Side-chain replacements in a minibinder against a Vibrio copper(I)-binding protein

The starting design is a 94-residue minibinder that sets its strands, their connecting loops and one helix against a copper(I)-binding protein from Vibrio.

Target sequence: MKYRLFILITSLFATYTYAHDSLVIKEPYARATPPNAPTSAVFGTLINHSQTDEYIVAASSPSAGKIELHDMIQEGAVMKMRQVDQFTVPAQGTLELKPGSFHIMLFDLQHPFDEGEEITLQLMTQTGQSLLFIAPVKKIITSMPHHHH

Starting binder sequence: MSRFLDLDGYTVIVQKLLNGNPALMYDSGFGEHYLIADKEGNFTIETWENPPEEQVKKVEKVFRKAVESGKVTLELLEKLIEEIEEERKKEKLQ

Predicted complex (target, then binder):
């Protein structure tokens, strides 16, 4: 009886500590750009370790003059990009940001993104928390099951 | 805020390239397709990230049709870019 209570207190303590660093991004990267491209995108896997949904509502970077949260939806053979107000990362879940899907769109680049560069980003949650990370620039290689190309 | 246009069901983004030329960009998920105006009003099409050839041909047809029909012109793109830049100034002052 006494040892079971002790174990539960320890487990609760560990859960409480983890809630303060609830949102992380796994394997973030930025799209390498053509020489004159004024835009790029950032991808990765958002992971929410908290017990509540997390909402990303904004992003910023010193490398971009404007950042938008985007989704892509397929209508027939055509991909349609649109701005969304937020990303929802479910409690104890993930949201994948990837080509042809949810992504962080960077506008007004000062220079092209070359492979091997690193891009600093900050994401803002609805509650005012921030996630700061570095995205290495990579060339995009993807296979999309809904594309017959 | 992005400025989007619809060209035969294709959603394209209005942009100003780093060299100052106005452009439209379509992202297929496999790569980026650009319709670019020069300062003389000539249009070129550029494709990046090696999308499938069939996709390239479809987008080029849409872009060429839009230019030939007068739906997309240098004057239109310059106007839209000016509006975008003005909006970006207002957002920075908030």
């Amino acid at each position: 009886m006494k040892y079971r209570l002790f174990i539960l207190i320890t487990s609760l303590f560990a859960t409480y500590t983890y809630a303060h660093d609830s949102l992380v991004i796994k394997e973030p990267y930025a799209r390498a750009t053509p020489p004159n491209a004024p835009t790029s995108a950032v991808f990765g896997t958002l992971i929410n370790h908290s017990q509540t949904d997390e909402y990303i509502v904004a992003a910023s970077s010193p490398s971009a003059g404007k950042i938008e949260l985007h989704d892509m939806i397929q209508e027939g053979a055509v991909m349609k990009m649109r701005q969304v107000d937020q990303f929802t990362v479910p409690a104890q879940g993930t949201l994948e940001l990837k080509p042809g899907s949810f992504h962080i769109m960077l506008f007004d680049l000062q220079h092209p993104f070359d492979e091997g560069e690193e891009i600093t980003l900050q994401l803002m949650t609805q509650t005012g928390q921030s996630l700061l990370f570095i995205a290495p620039v990579k060339k995009i290689i993807t296979s999309m099951p809904h594309h017959h190309h | 805020m992005s400025r989007f246009l619809d060209l035969d069901g294709y959603t394209v983004i209005v942009q100003k390239l780093l060299n100052g030329n106005p452009a439209l960009m379509y992202d297929s998920g496999f790569g980026e397709h650009y319709l670019i105006a020069d300062k003389e009003g000539n249009f070129t099409i550029e494709t990046w990230e090696n999308p499938p050839e069939e996709q390239v041909k479809k987008v080029e047809k849409v872009f060429r049709k839009a230019v030939e029909s007068g739906k997309v012109t240098l004057e239109l793109l310059e106007k839209l870019i000016e509006e975008i830049e003005e909006e970006r100034k207002k957002e920075k002052l908030q």

The binder's L17, L18, N19 and W48 lie along the target loop from P34 to P38. Binder D27 and E32 form salt bridges with target R31, while R88 and E91, on the binder's second helix, pair with target D108 and K66, respectively. The binder's strands also cover target V78, K80 and M81.

All structures and effects described here come from computation, not from experiment. Each step makes one or more replacements in the incumbent, the best binder so far, and is judged against it.

Step 1. L18→I alters a binder loop residue that shares a backbone hydrogen bond with target N36 and rests against target A37, P38, H111 and P112. With this replacement, the binder is predicted to bind about as tightly, and the incumbent stays. Isoleucine keeps the hydrogen bond but no longer touches target P38, a loss that seems to cost little.

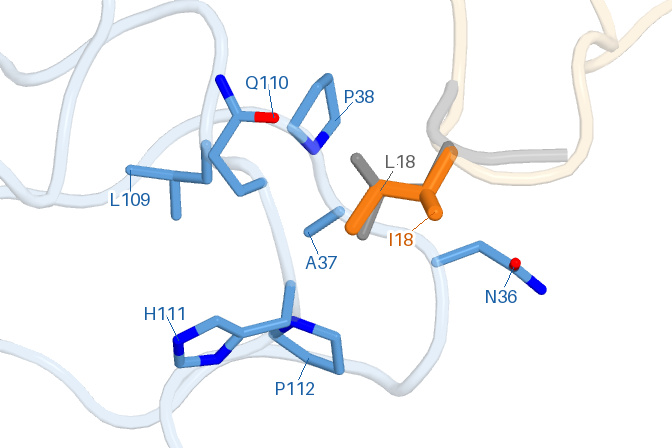
L18→I beside target N36 to P38 and L109 to P112, with the old side chain in gray, the new one in orange and target residues in blue. Throughout, dashed lines are the polar contacts of just the one model drawn; the text goes by what most predictions agree on, which may be fewer bonds.

Step 2. R88→Y removes a helix arginine that lies against target K66 and forms a salt bridge with target D108. The variant's predicted affinity decreases sharply, and R88 is retained. The variant cannot be placed reliably on the target, so its contacts are unknown. Loss of the charge pair is a plausible cause.

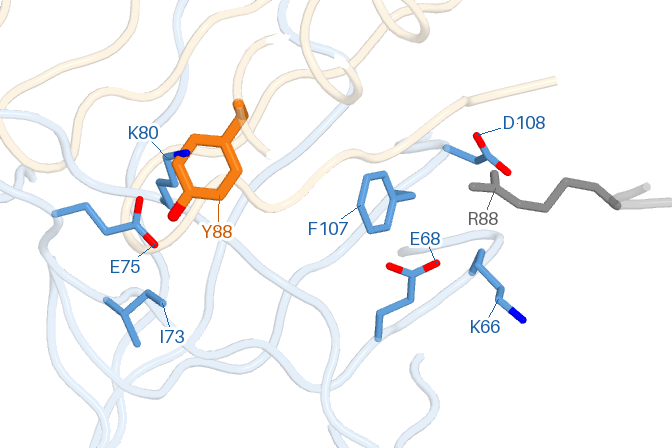
R88→Y, laid onto the earlier design's pose, with target residues including K66, F107 and D108.

Step 3. L17→W enlarges a second-strand residue that touches target N36 and P38. The modelled effect is to leave binding much as it is, and the incumbent stands. Tryptophan reaches target A37 as well, but binder L18 loses its own contact there, so the larger ring may simply redistribute the packing.

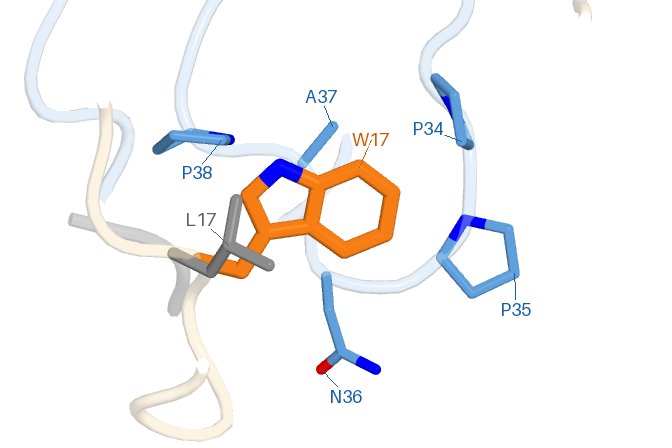
L17→W beside the target stretch from P34 to P38.

Step 4. S2→L/Y10→V changes a loop serine that hydrogen-bonds to target E68 and touches target F107, and a second-strand tyrosine that rests on target V78. In this variant, the binder's predicted hold is weaker, and neither replacement is kept. Leucine meets target H70 and F107 but gives up the bonds to E68, while valine only grazes target V78. Binder G9 also loses its backbone hydrogen bond to target K80. Either replacement could be responsible.

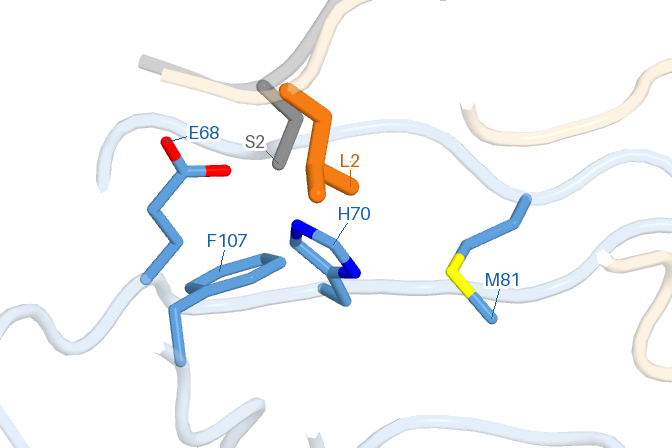
S2→L with target E68, H70, M81 and F107.

Step 5. W48→M replaces a fifth-strand tryptophan that lies against target P34 and P35. The variant is predicted to perform worse than the incumbent and is set aside. Of those prolines, methionine reaches only P34. Aromatic faces pack well against proline rings, and a slim, flexible chain probably covers this loop less effectively.

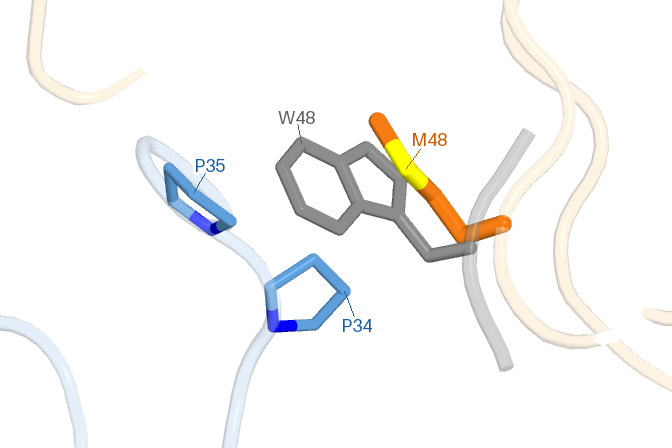
W48→M with target P34 and P35.

Step 6. L17→Q/G29→P changes the leucine next to target N36 and P38, and a loop glycine that only brushes target M72, P99, G100 and T142. For this pair, computed binding is higher, and the variant becomes the incumbent. Glutamine retains the contact with target N36, proline settles against target M79, P99 and G100, and binder Y26 gains packing against target M79. A polar side chain beside the target's asparagine could help, as could the added packing, but this step alone cannot separate them.

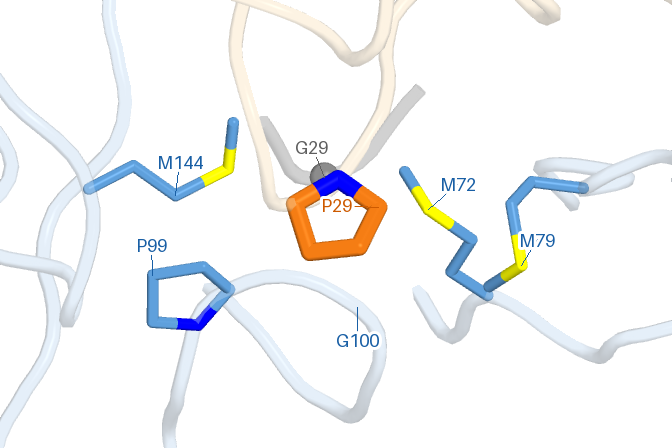
G29→P with target M72, M79, P99, G100 and M144.

Step 7. N50→G removes a loop side chain that has only glancing contact with target M144. With glycine here, the binder is expected to bind about as tightly, and the incumbent is unchanged. The new residue makes no lasting contact with the target, which suggests that the position is peripheral.

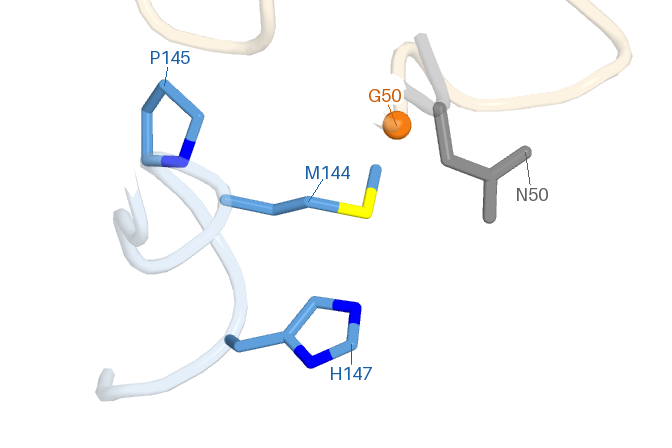
N50→G with target M144, P145 and H147.

Step 8. P29→G takes away the proline that touches target M79, P99 and G100, while leaving binder Q17 in place. The variant's predicted affinity is roughly maintained, so the incumbent keeps P29. Glycine makes little contact, and binder E49 picks up interactions with target R31 and I140. Because this variant differs from the start only by L17→Q, the glutamine probably accounts for most of the gain in step 6.

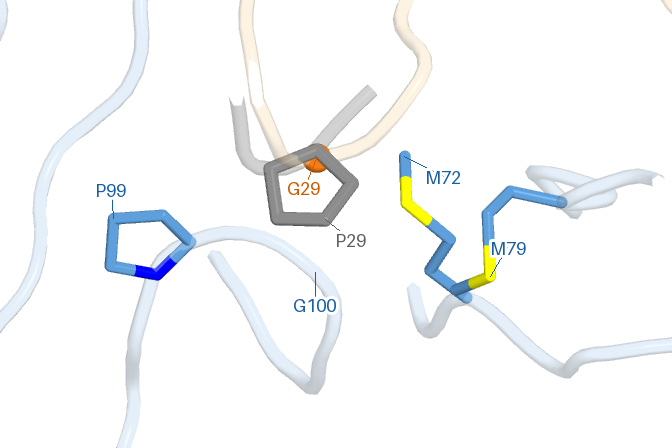
P29→G with target M72, M79, P99 and G100.

Step 9. I13→R/D27→N alters a second-strand isoleucine seated on target M81 and F107, and a third-strand aspartate that pairs with target R31 and touches target M72 and M81. The computed effect is to weaken binding greatly, and both are discarded. Arginine keeps only the contact with target F107, while asparagine stays on target M81 without the salt bridge. Placing a charge on a nonpolar patch and neutralizing a partner of target R31 may both contribute.

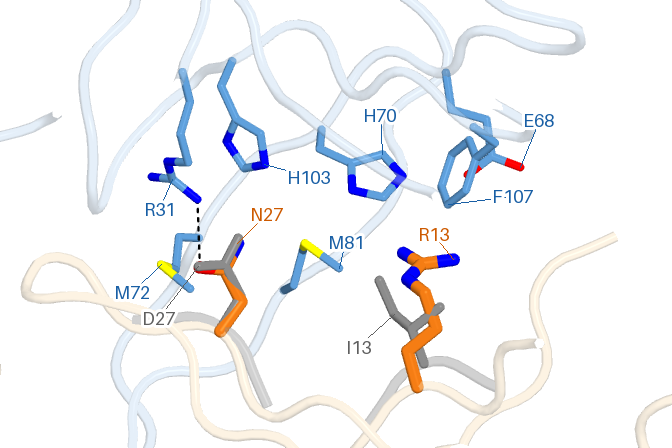
I13→R/D27→N with target residues including R31, M72, M81 and F107.

Step 10. D27→V/W48→M replaces the same aspartate along with the tryptophan, which now spans target T33, P34 and P35. In this variant, the modelled hold on the target is weaker, and the incumbent remains. Valine touches target M81 but cannot pair with target R31, and methionine again meets only target P34. Since W48→M is unfavorable by itself in step 5, the share due to valine is uncertain.

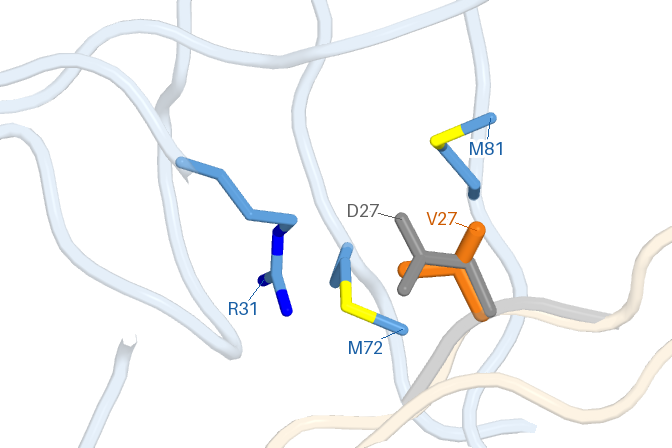
D27→V with target R31, M72 and M81.

Step 11. L18→W/S28→F enlarges the leucine between the target loops bearing N36 and H111, and a third-strand serine that scarcely reaches target M72. The variant is predicted to perform worse than the incumbent and is dropped. Tryptophan adds contact with target L109 and a hydrogen bond to the backbone of target A37, and phenylalanine meets target M79. However, binder G9 loses its bond to target K80, and binder D27 leaves target M72. The added bulk may disturb the fit, though neither replacement can be singled out.

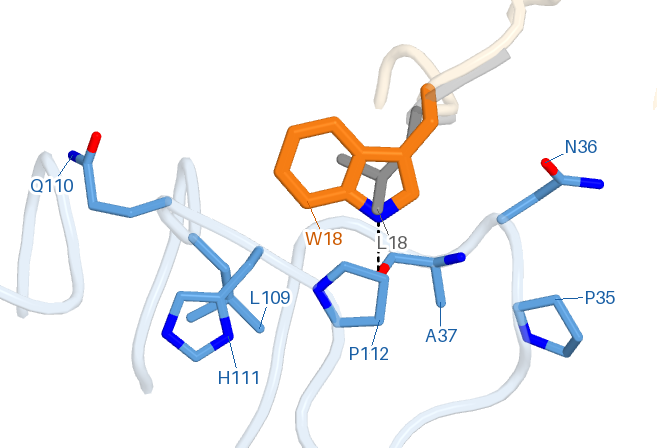
L18→W with target P35 to A37 and L109 to P112.

Step 12. L18→F changes only that leucine, which contacts target N36, A37, P38, H111 and P112. For this replacement, predicted binding is higher, and F18 is carried forward. Phenylalanine preserves those contacts and the backbone hydrogen bond while extending to target L109 and Q110. Elsewhere, binder Q15 hydrogen-bonds to target T39, and binder Y34 and E49 meet target A37 and I140, respectively. The ring probably fills the space between the target loops better than leucine or isoleucine.

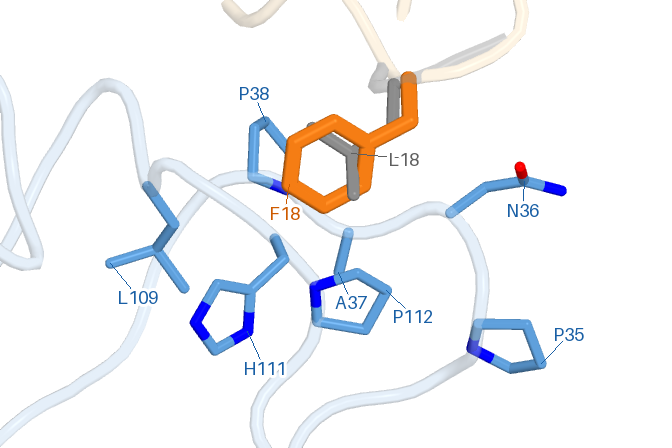
L18→F with target P35 to P38, L109, H111 and P112.

Step 13. M25→E replaces a third-strand methionine in marginal contact with target T39 and M105. With glutamate, the binder is predicted to bind more tightly, and this variant becomes the incumbent. E25 joins binder D27 and E32 in pairing with target R31, so an underused position likely gains from charge complementarity. The binder's N-terminus also shifts: S2 releases target E68 and F107, binder R3 and F4 meet target F107, and R3 forms a salt bridge with target D108.

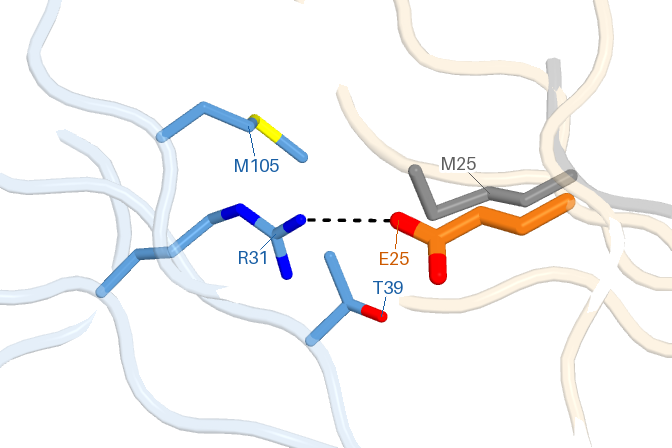
M25→E with target R31, T39 and M105.

Step 14. Q17→L/E32→Y changes the glutamine beside target N36 and a fourth-strand glutamate paired with target R31. The variant's computed affinity decreases, and neither replacement is adopted. Leucine still touches target N36, while tyrosine lies against target R31 and P34 without a salt bridge. Binder W48 also loses a hydrogen bond to the backbone of target A32. The missing charge is a likely cost, although steps 6 and 8 suggest that giving up glutamine matters too.

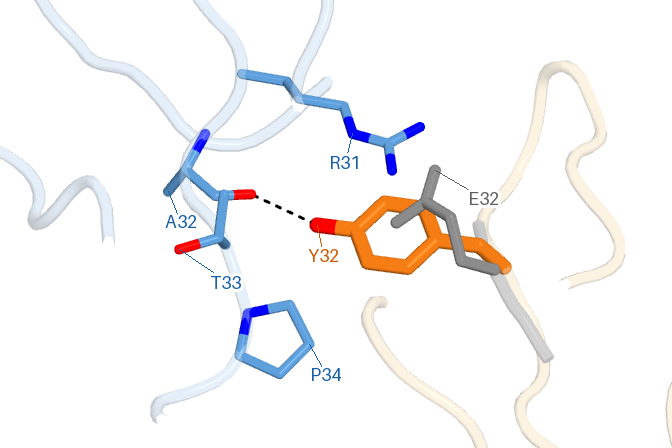
E32→Y with target R31, A32, T33 and P34.

Step 15. N19→M/E25→T replaces a loop asparagine that touches target N36 and makes a backbone hydrogen bond to it, together with the recently added partner of target R31. The predicted effect is to weaken binding severely, and the incumbent stays. Methionine remains against target N36 without the hydrogen bond, and threonine has no persistent target contact. Step 13 points to the lost salt bridge as part of the cause, but the loop change may add to it.

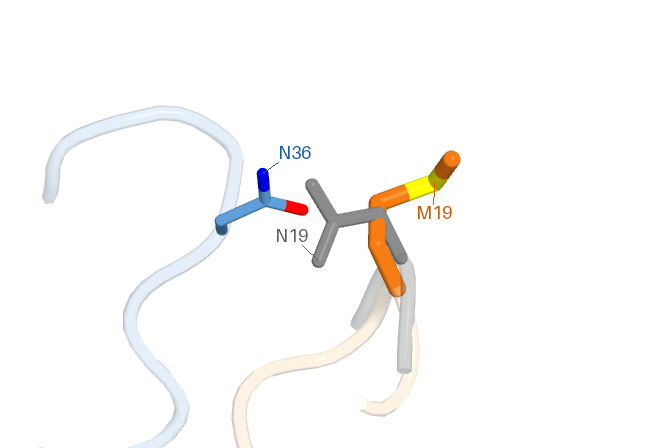
N19→M with target N36.

Step 16. E25→L/R88→E changes the same glutamate and the helix arginine, which now pairs with target D108 and hydrogen-bonds to the backbone of target G65. In this variant, the binder's modelled hold is far weaker, and both are rejected. Leucine only skims target T39 and M105, while E88 brings a negative charge close to target D108. Lost salt bridges and added repulsion probably act together, consistent with steps 2 and 13.

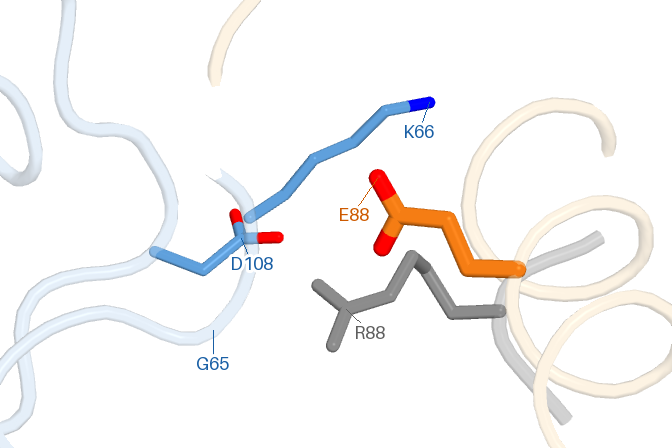
R88→E with target G65, K66 and D108.

Step 17. W48→Y/E49→Q alters the tryptophan that bonds to the backbone of target A32 and covers target T33 and P34, and a loop glutamate resting on target K139 and I140. The variant is predicted to perform on par with the incumbent, which is retained. Tyrosine covers target A32 to P34 and hydrogen-bonds to the backbone of target T33. Glutamine keeps its predecessor's contacts and bonds to the backbone of target I140. Another aromatic hydrogen-bond donor thus seems acceptable at binder position 48, at least alongside Q49.

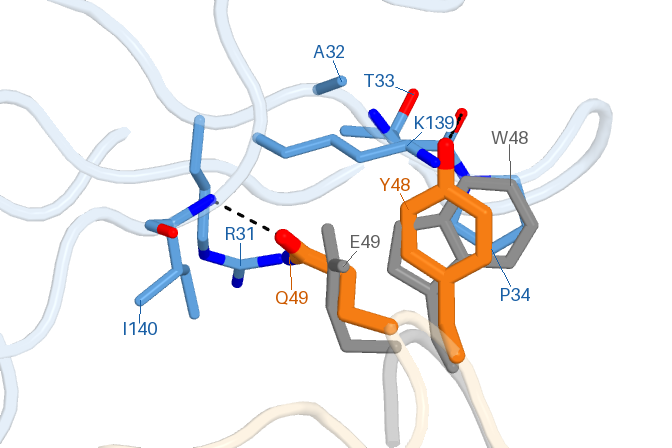
W48→Y/E49→Q with target R31 to P34, K139 and I140.

The best design overall is the incumbent from step 13, which carries L17→Q/L18→F/M25→E/G29→P. It is predicted to bind far better than the start, and its interface is modelled with confidence.

Final binder sequence: MSRFLDLDGYTVIVQKQFNGNPALEYDSPFGEHYLIADKEGNFTIETWENPPEEQVKKVEKVFRKAVESGKVTLELLEKLIEEIEEERKKEKLQ

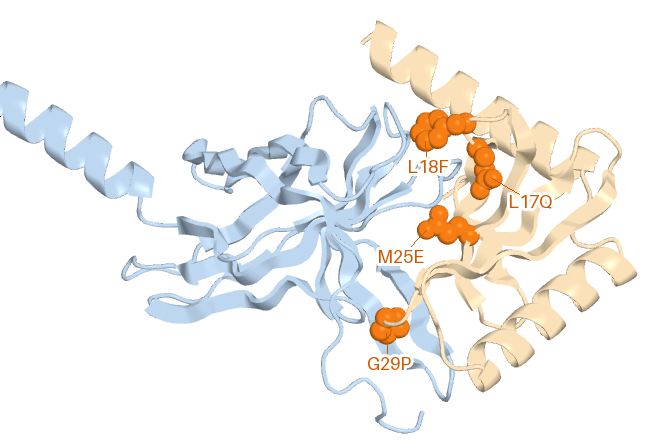
The whole final complex, with the target in pale blue, the binder in pale orange and the side chains that differ from the start as orange spheres.

The predictions favor a binder that complements the target's charges. Acidic side chains at binder positions 25, 27 and 32 surround target R31, with the clearest evidence for E25, since the others change only in paired replacements. Arginine is preferred at binder position 88, opposite target D108.

Along the target's proline-rich loop, the predictions favor phenylalanine at binder position 18, where it also reaches target L109 to P112, and tryptophan or possibly tyrosine at position 48. Glutamine appears preferable at binder position 17. Nonpolar I13 over target M81 and F107, and N19 beside target N36, are reasonable to preserve on less direct evidence, whereas binder positions 29 and 50 tolerate glycine.

The changes to avoid are neutralizing the partners of target R31, removing or reversing the charge facing target D108, and giving up the aromatic ring at binder position 48. Extra bulk and extra contacts do not by themselves improve predicted binding.